The target was a thioredoxin domain-containing protein from Archaea.

Target sequence: MSEIVELDRERFEEMITRCDKMIIVEFYSNSCRNCMSMEPVYSSLSSEMSDKAVFCRVNAELHQEISMLYGIWSVPTFKFFCRRKPIGEIVGAVNKTILRNTIVDFAQWRDNCVRGATPISYDMTGFA

Starting minibinder sequence: SREKELEEILKEFKEFAEFMKKKVGFSDEEADLYYDLQKDRAEAAKSAKGLKKMKKTFSKYRNKMMKKWSQ

A model of the two together, with the target as the first chain:
Amino acid sequence: MSEIVELDRERFEEMITRCDKMIIVEFYSNSCRNCMSMEPVYSSLSSEMSDKAVFCRVNAELHQEISMLYGIWSVPTFKFFCRRKPIGEIVGAVNKTILRNTIVDFAQWRDNCVRGATPISYDMTGFA
Amino acid sequence: SREKELEEILKEFKEFAEFMKKKVGFSDEEADLYYDLQKDRAEAAKSAKGLKKMKKTFSKYRNKMMKKWSQ
Repeated sequence: MSEIVELDRERFEEMITRCDKMIIVEFYSNSCRNCMSMEPVYSSLSSEMSDKAVFCRVNAELHQEISMLYGIWSVPTFKFFCRRKPIGEIVGAVNKTILRNTIVDFAQWRDNCVRGATPISYDMTGFA
Repeated sequence: SREKELEEILKEFKEFAEFMKKKVGFSDEEADLYYDLQKDRAEAAKSAKGLKKMKKTFSKYRNKMMKKWSQ
């Protein structure tokens, strides 16, 4: 039943500020082949894991100021936020199992988010 | 060394933050947020090899953005 929420600049700022759950934002572009392959995976998980996170997406070509601010150098990139704070990222396309497990890791207990846990980066391209 | 690669990429991030203020219109606060986030990302990298890959990825992006916003 969960839907992926498309965000512009204003809705992005509102979402990361007001939401009590973890926020996942996929940065994508319409010309991105790997982003196209991620669509069914992201959609499936948005329904499966709606209790753990709010699933969003931002067109990085249309909203380059957002992507520049948050260091989105390539698409797809999934950024994880908790109360405005970026707490993690996945750079590049991944399979469903990896994305699910990463969501679980970042979403484990709101206490990580509320207690100011140290940001974690998962870089599937191998440079981290 | 990892420390040398880290120092180099942080310098590049700082230079790009200045570009964003001058050419894209970011505020001082937005440029500081950008730098802090990139610093955290780079400091999380565990090896010089990882930082070299990060620098290559950033350079491609930076060149694209500088071309787009440069007059």

Every structure and every effect on binding described here was computed, and none was measured in an experiment.

Round 1 introduced M65Y into helix 3 of the starting binder, where Met65 lay against the target's Met68. The predicted effect was essentially neutral, and the starting design remained the current lead. Tyr65 kept that contact and also reached the target's Gln64, which suggested room for a ring here but little to gain from one.

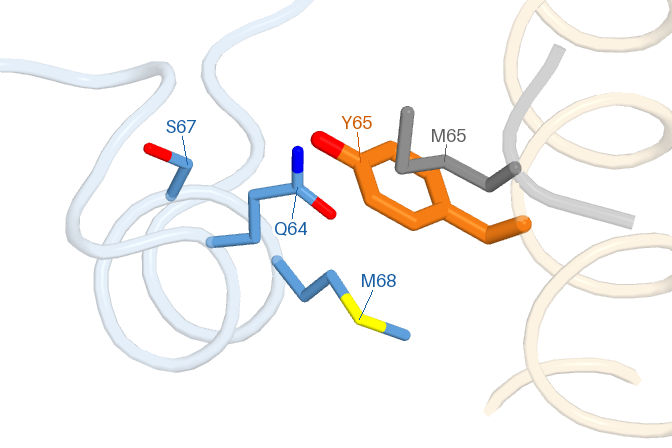
M65Y beside target Gln64, Ser67 and Met68, with the old side chain in gray, the new one in orange and target residues in blue. Dashes in these pictures mark polar contacts in a single prediction; a bond that most other predictions lack is treated as absent in the text.

Round 2 combined L37P, K46Y and K53R. Leu37, in helix 2, touched target Tyr70 and Pro86; Lys53, in helix 3, touched target Phe127; and the loop residue Lys46 had no steady partner. The set was predicted to destabilize the complex severely. The variant could not be placed reliably on the target. Proline, which lacks the backbone hydrogen-bond donor that a helix needs, was a plausible cause, although it was not tested alone.

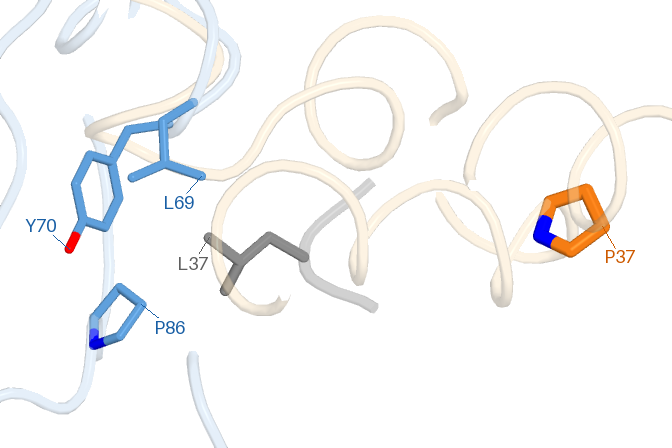
L37P overlaid on the earlier pose, near target Leu69, Tyr70 and Pro86.

In round 3, F13R replaced a helix 1 phenylalanine that rested against the target's Trp73. The mutation was computed to be highly unfavorable, and no dependable binding mode emerged. A flexible, charged side chain was probably a poor substitute for a nonpolar ring beside the indole.

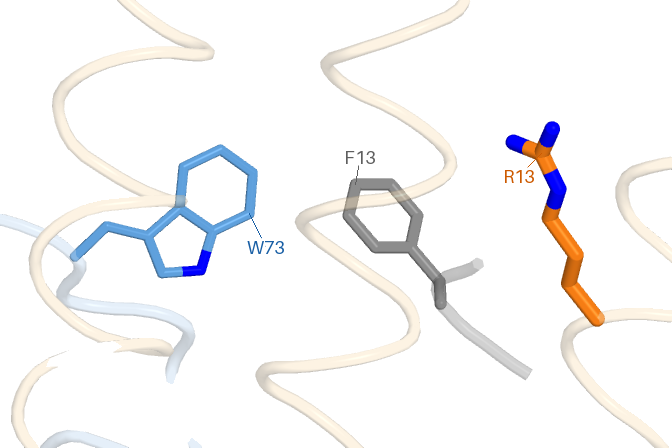
F13R superimposed on the earlier pose, beside target Trp73.

Round 4 brought together Y34R, G50E and M54A. Tyr34, in helix 2, contacted target Leu69. In helix 3, Gly50 grazed target Phe127, while Met54 met both that ring and target Trp73. The modelled interface deteriorated sharply, leaving the binder's position uncertain. Placing a charge against a leucine may have been costly, but the three effects could not be separated.

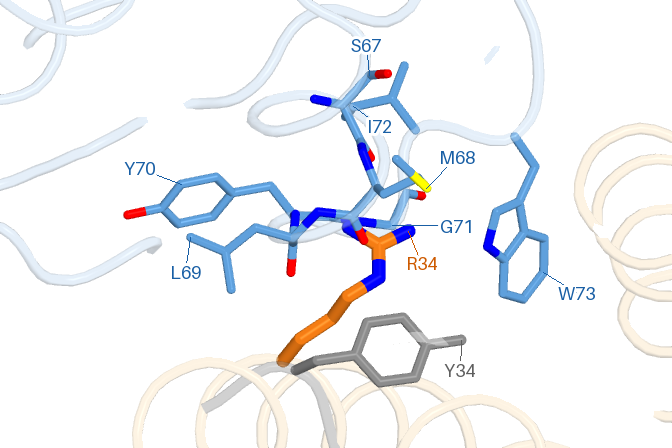
Y34R laid onto the earlier pose, with the target stretch from Ser67 to Trp73.

Round 5 tested L37E, changing the leucine that sat against target Tyr70 and Pro86. The predicted effect was negative. Glu37 kept the proline contact and formed a salt bridge with target Lys79, and binder Tyr61 gained a hydrogen bond to the backbone of target Met68. However, position 37 no longer touched Tyr70, and binder Leu33 parted from target Leu69. The new polar interactions apparently did not repay the lost packing and the cost of stripping water from a carboxylate.

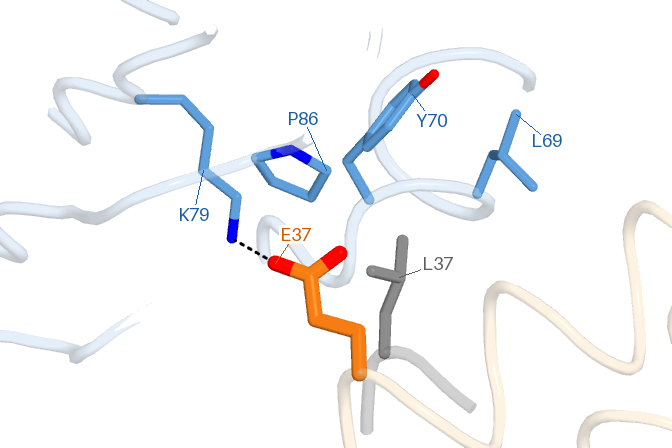
L37E among target Leu69, Tyr70, Lys79 and Pro86.

Round 6 changed the same leucine through L37N, alongside R41S and F58Y. Arg41, in helix 2, hydrogen-bonded to the backbone of target Gly71, leaned on target Trp73 and formed a salt bridge with target Glu89, despite the nearby positive charge of target Lys79. Phe58, in helix 3, also touched Trp73. Together the mutations were predicted to destabilize the complex greatly, and no trustworthy pose was found. Serine was presumably too short to replace the arginine's interactions, though the other mutations also added polarity at packing positions.

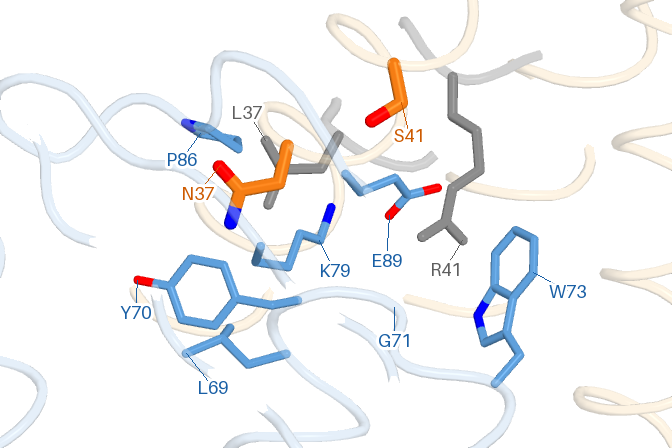
R41S and L37N, with target residues including Tyr70, Gly71, Trp73 and Glu89.

In round 7, Y61F removed the hydroxyl from a helix 3 tyrosine that contacted the target's Trp73. The modelled interface improved, and the variant became the current lead. Phe61 retained Trp73 and added target Ser67 and Met68. Elsewhere, binder Phe26, Gln38 and Met65 gained contacts with target Met68, Trp73 and Gln64, respectively, while binder Leu33 lost target Leu69. Without a hydroxyl needing water or a hydrogen-bond partner, the ring could probably settle more closely against this largely nonpolar patch.

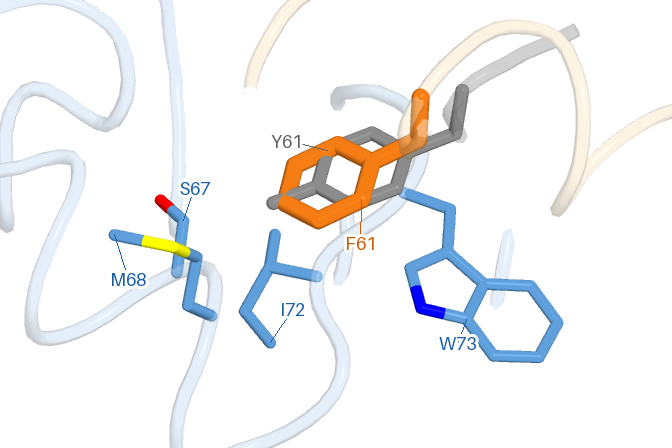
Y61F with target Ser67, Met68, Ile72 and Trp73.

Round 8 applied E30L, R41M and K53E to the new current lead. Glu30, in helix 2, only brushed target Arg9 and Leu69; Arg41 still engaged target Gly71, Trp73 and Glu89; and Lys53 lay on target Phe127. The predicted effect was strongly negative, with no reliable placement of the binder. Methionine could not reproduce the arginine's salt bridge or backbone hydrogen bond, which may have explained part of the loss.

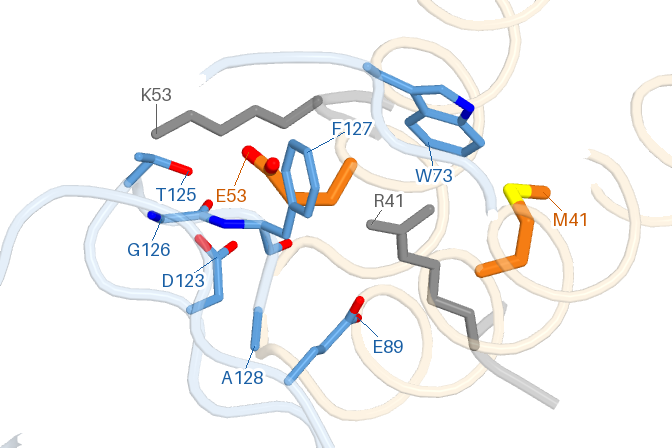
R41M and K53E overlaid on the earlier pose, near target Trp73, Glu89, Asp123 and Phe127.

Round 9 made the helix 3 mutations F61Y, M65L and W69Y. All three original residues touched target Met68, with Phe61 also reaching target Ser67 and Trp73, and Met65 reaching target Gln64. The combination was computed to be unfavorable. Leu65 and Tyr69 contacted only Met68, and Tyr61 only Trp73. Binder Leu33 regained target Leu69, but binder Phe16, Phe26 and Gln38 lost target Met68, Glu65 and Trp73, respectively. Much of this reversed round 7, pointing to the restored hydroxyl as a likely contributor.

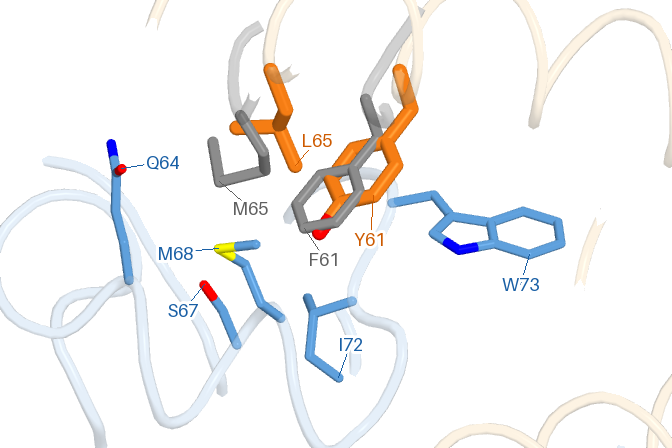
F61Y and M65L beside target Gln64, Ser67, Met68, Ile72 and Trp73.

In round 10, Y34L and M54V altered residues that rested on target Leu69 and Trp73, respectively, and R41H replaced the arginine linking target Gly71, Trp73 and Glu89. The modelled interface deteriorated drastically, and the new contacts could not be assigned with confidence. Histidine, shorter than arginine and mostly uncharged, was unlikely to sustain the same network, although the smaller residues at 34 and 54 may also have mattered.

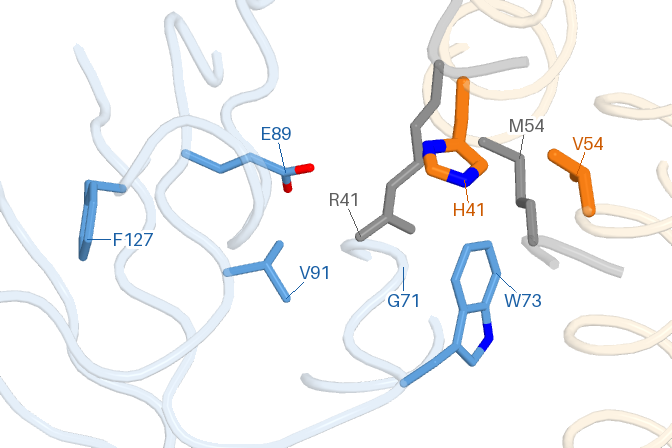
R41H and M54V with target Gly71, Trp73, Glu89, Val91 and Phe127.

Round 11 changed only that arginine, with its hydrogen bond to target Gly71, packing against target Trp73 and salt bridge to target Glu89, through R41Q. This was predicted to destabilize the complex profoundly, and no credible pose remained. Glutamine can donate hydrogen bonds, so the result suggested that arginine's charge, reach or flat guanidinium group was needed. It also made the loss of Arg41 a more likely factor in rounds 6, 8 and 10.

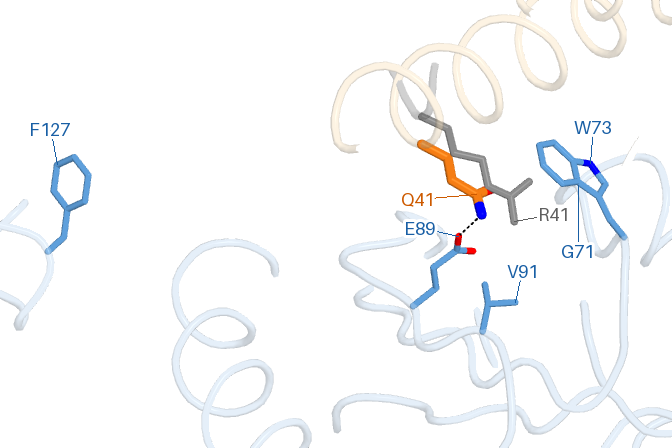
R41Q with target Gly71, Trp73, Glu89, Val91 and Phe127.

Round 12 placed E30R, Y34P and Q38K along helix 2. Glu30 had marginal contact with target Arg9 and Leu69, Tyr34 lay against that leucine, and Gln38 touched target Trp73. The trio was computed to be very unfavorable and gave no well-defined complex. Proline may have distorted the helix, and Arg30 may have been repelled by the target's Arg9, but neither was isolated.

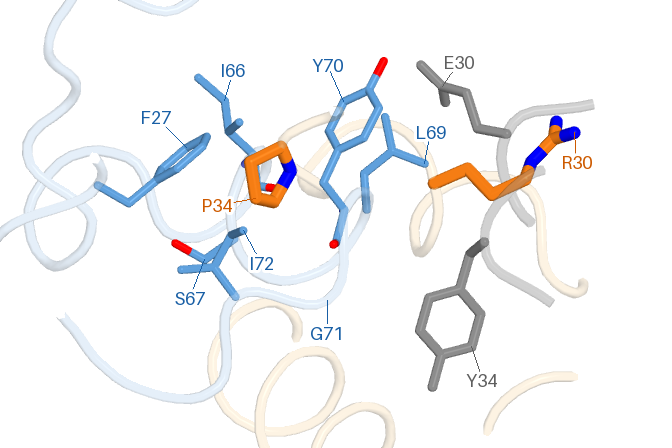
E30R and Y34P superimposed on the earlier pose, with target residues including Leu69, Tyr70 and Gly71.

Round 13 comprised F26L, G50A and K53E. From its loop, Phe26 contacted target Glu65, Met68 and Leu69, while Lys53 rested on target Phe127 and Gly50 skimmed it. The predicted effect was negative and large. Leu26 made only glancing contact with Leu69, neither Ala50 nor Glu53 held a steady contact, and binder Gln38 lost target Trp73. Leucine seemed unable to cover the same surface as the ring, although the charge reversal at 53 could have shared responsibility.

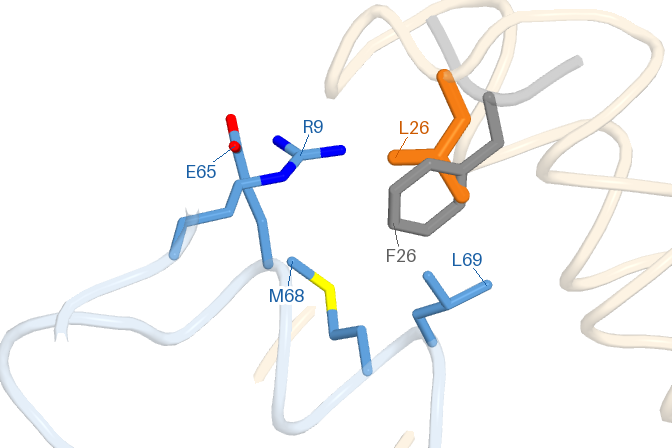
F26L near target Arg9, Glu65, Met68 and Leu69.

Round 14 combined Y34F, M54A and T57I. Tyr34 touched target Leu69, Met54 touched target Trp73, and Thr57, in helix 3, met both Trp73 and target Phe127. The mutations were predicted to stabilize the complex, and all three joined Y61F in the current lead. Phe34 kept Leu69, Ile57 lay against Trp73, and Ala54 contacted Phe127. Binder Arg41 and Ala42 also reached Phe127, and binder Leu33 recovered Leu69. Removing hydroxyls may have suited these nonpolar partners, and the smaller residue at 54 may have made room for Phe127, but no single mutation could be credited. M54A had also appeared in round 4, so its presence alone did not decide the outcome.

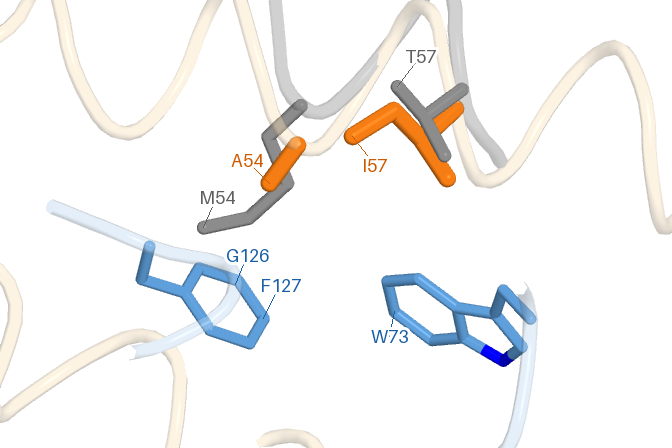
M54A and T57I beside target Trp73, Gly126 and Phe127.

Round 15 introduced F13I, A42F and A45L. Phe13 contacted target Trp73, while Ala42, in helix 2, and Ala45, in the following loop, both touched target Phe127. The modelled interface deteriorated markedly. Ile13 and Leu45 had no stable partners, and Phe42 met Trp73 instead of Phe127. Binder Phe16 and Phe26 lost target Met68, and binder Phe61 lost target Ser67. New contacts from binder Phe26, Leu33 and Ile57 to target Leu69, Tyr70 and Phe127, respectively, did not compensate. Crowding around Phe127 was one possible cause, and loss of the ring at 13, as in round 3, was another.

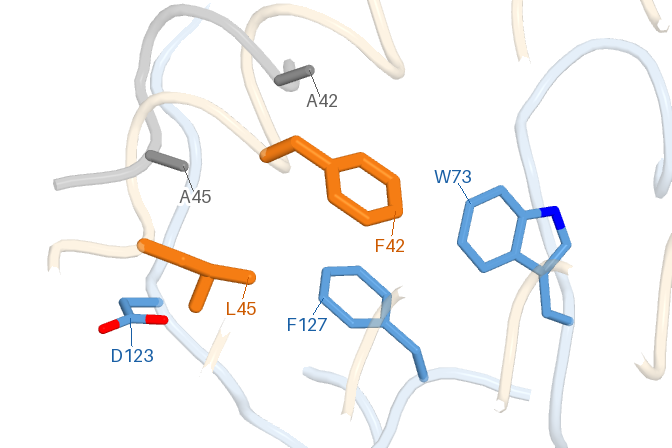
A45L and A42F with target Trp73, Asp123 and Phe127.

In round 16, W69Y replaced the helix 3 tryptophan that lay against the target's Met68. The mutation was computed to be strongly unfavorable, and the binder could no longer be positioned reliably. The larger indole may have enclosed the methionine better. However, Tyr69 had kept this contact in round 9, where the overall loss was milder, so its cost appeared to depend on the surrounding sequence in a way the contacts did not explain.

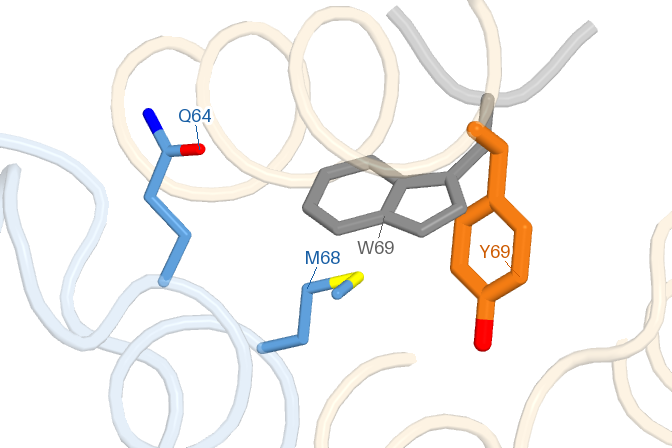
W69Y laid onto the earlier pose, near target Gln64 and Met68.

The best design overall was that of round 14, carrying Y34F, M54A, T57I and Y61F. Its interface was modelled with confidence and was predicted to be far more favorable than that of the starting binder.

Final sequence: SREKELEEILKEFKEFAEFMKKKVGFSDEEADLFYDLQKDRAEAAKSAKGLKKAKKIFSKFRNKMMKKWSQ

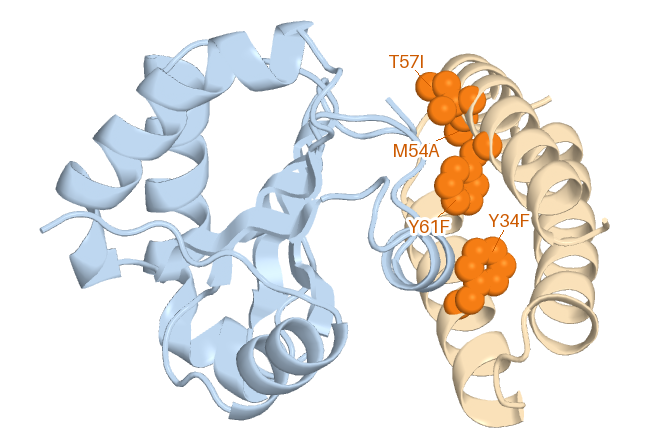
The final complex, with the target in pale blue, the binder in pale orange and side chains that differ from the start as orange spheres.

Taken together, the predictions favored a mostly nonpolar binder face over target Met68, Leu69, Trp73 and Phe127, with binder Arg41 anchored to the target's Gly71 backbone and Glu89. In the binder, single mutations supported arginine at 41, phenylalanine at 13 and 61, leucine at 37 and, at least in the final design, tryptophan at 69, whereas position 65 accepted methionine or tyrosine. Combined mutations gave less direct support for phenylalanine at 26 and 34, isoleucine at 57, and small residues at 42, 45 and 54 around the target's Phe127. The predictions disfavored replacing Arg41, restoring the hydroxyl at 61, and putting charges at nonpolar packing positions, even where a salt bridge formed. More tentatively, they also argued against proline in helix 2 and added bulk at 42 and 45.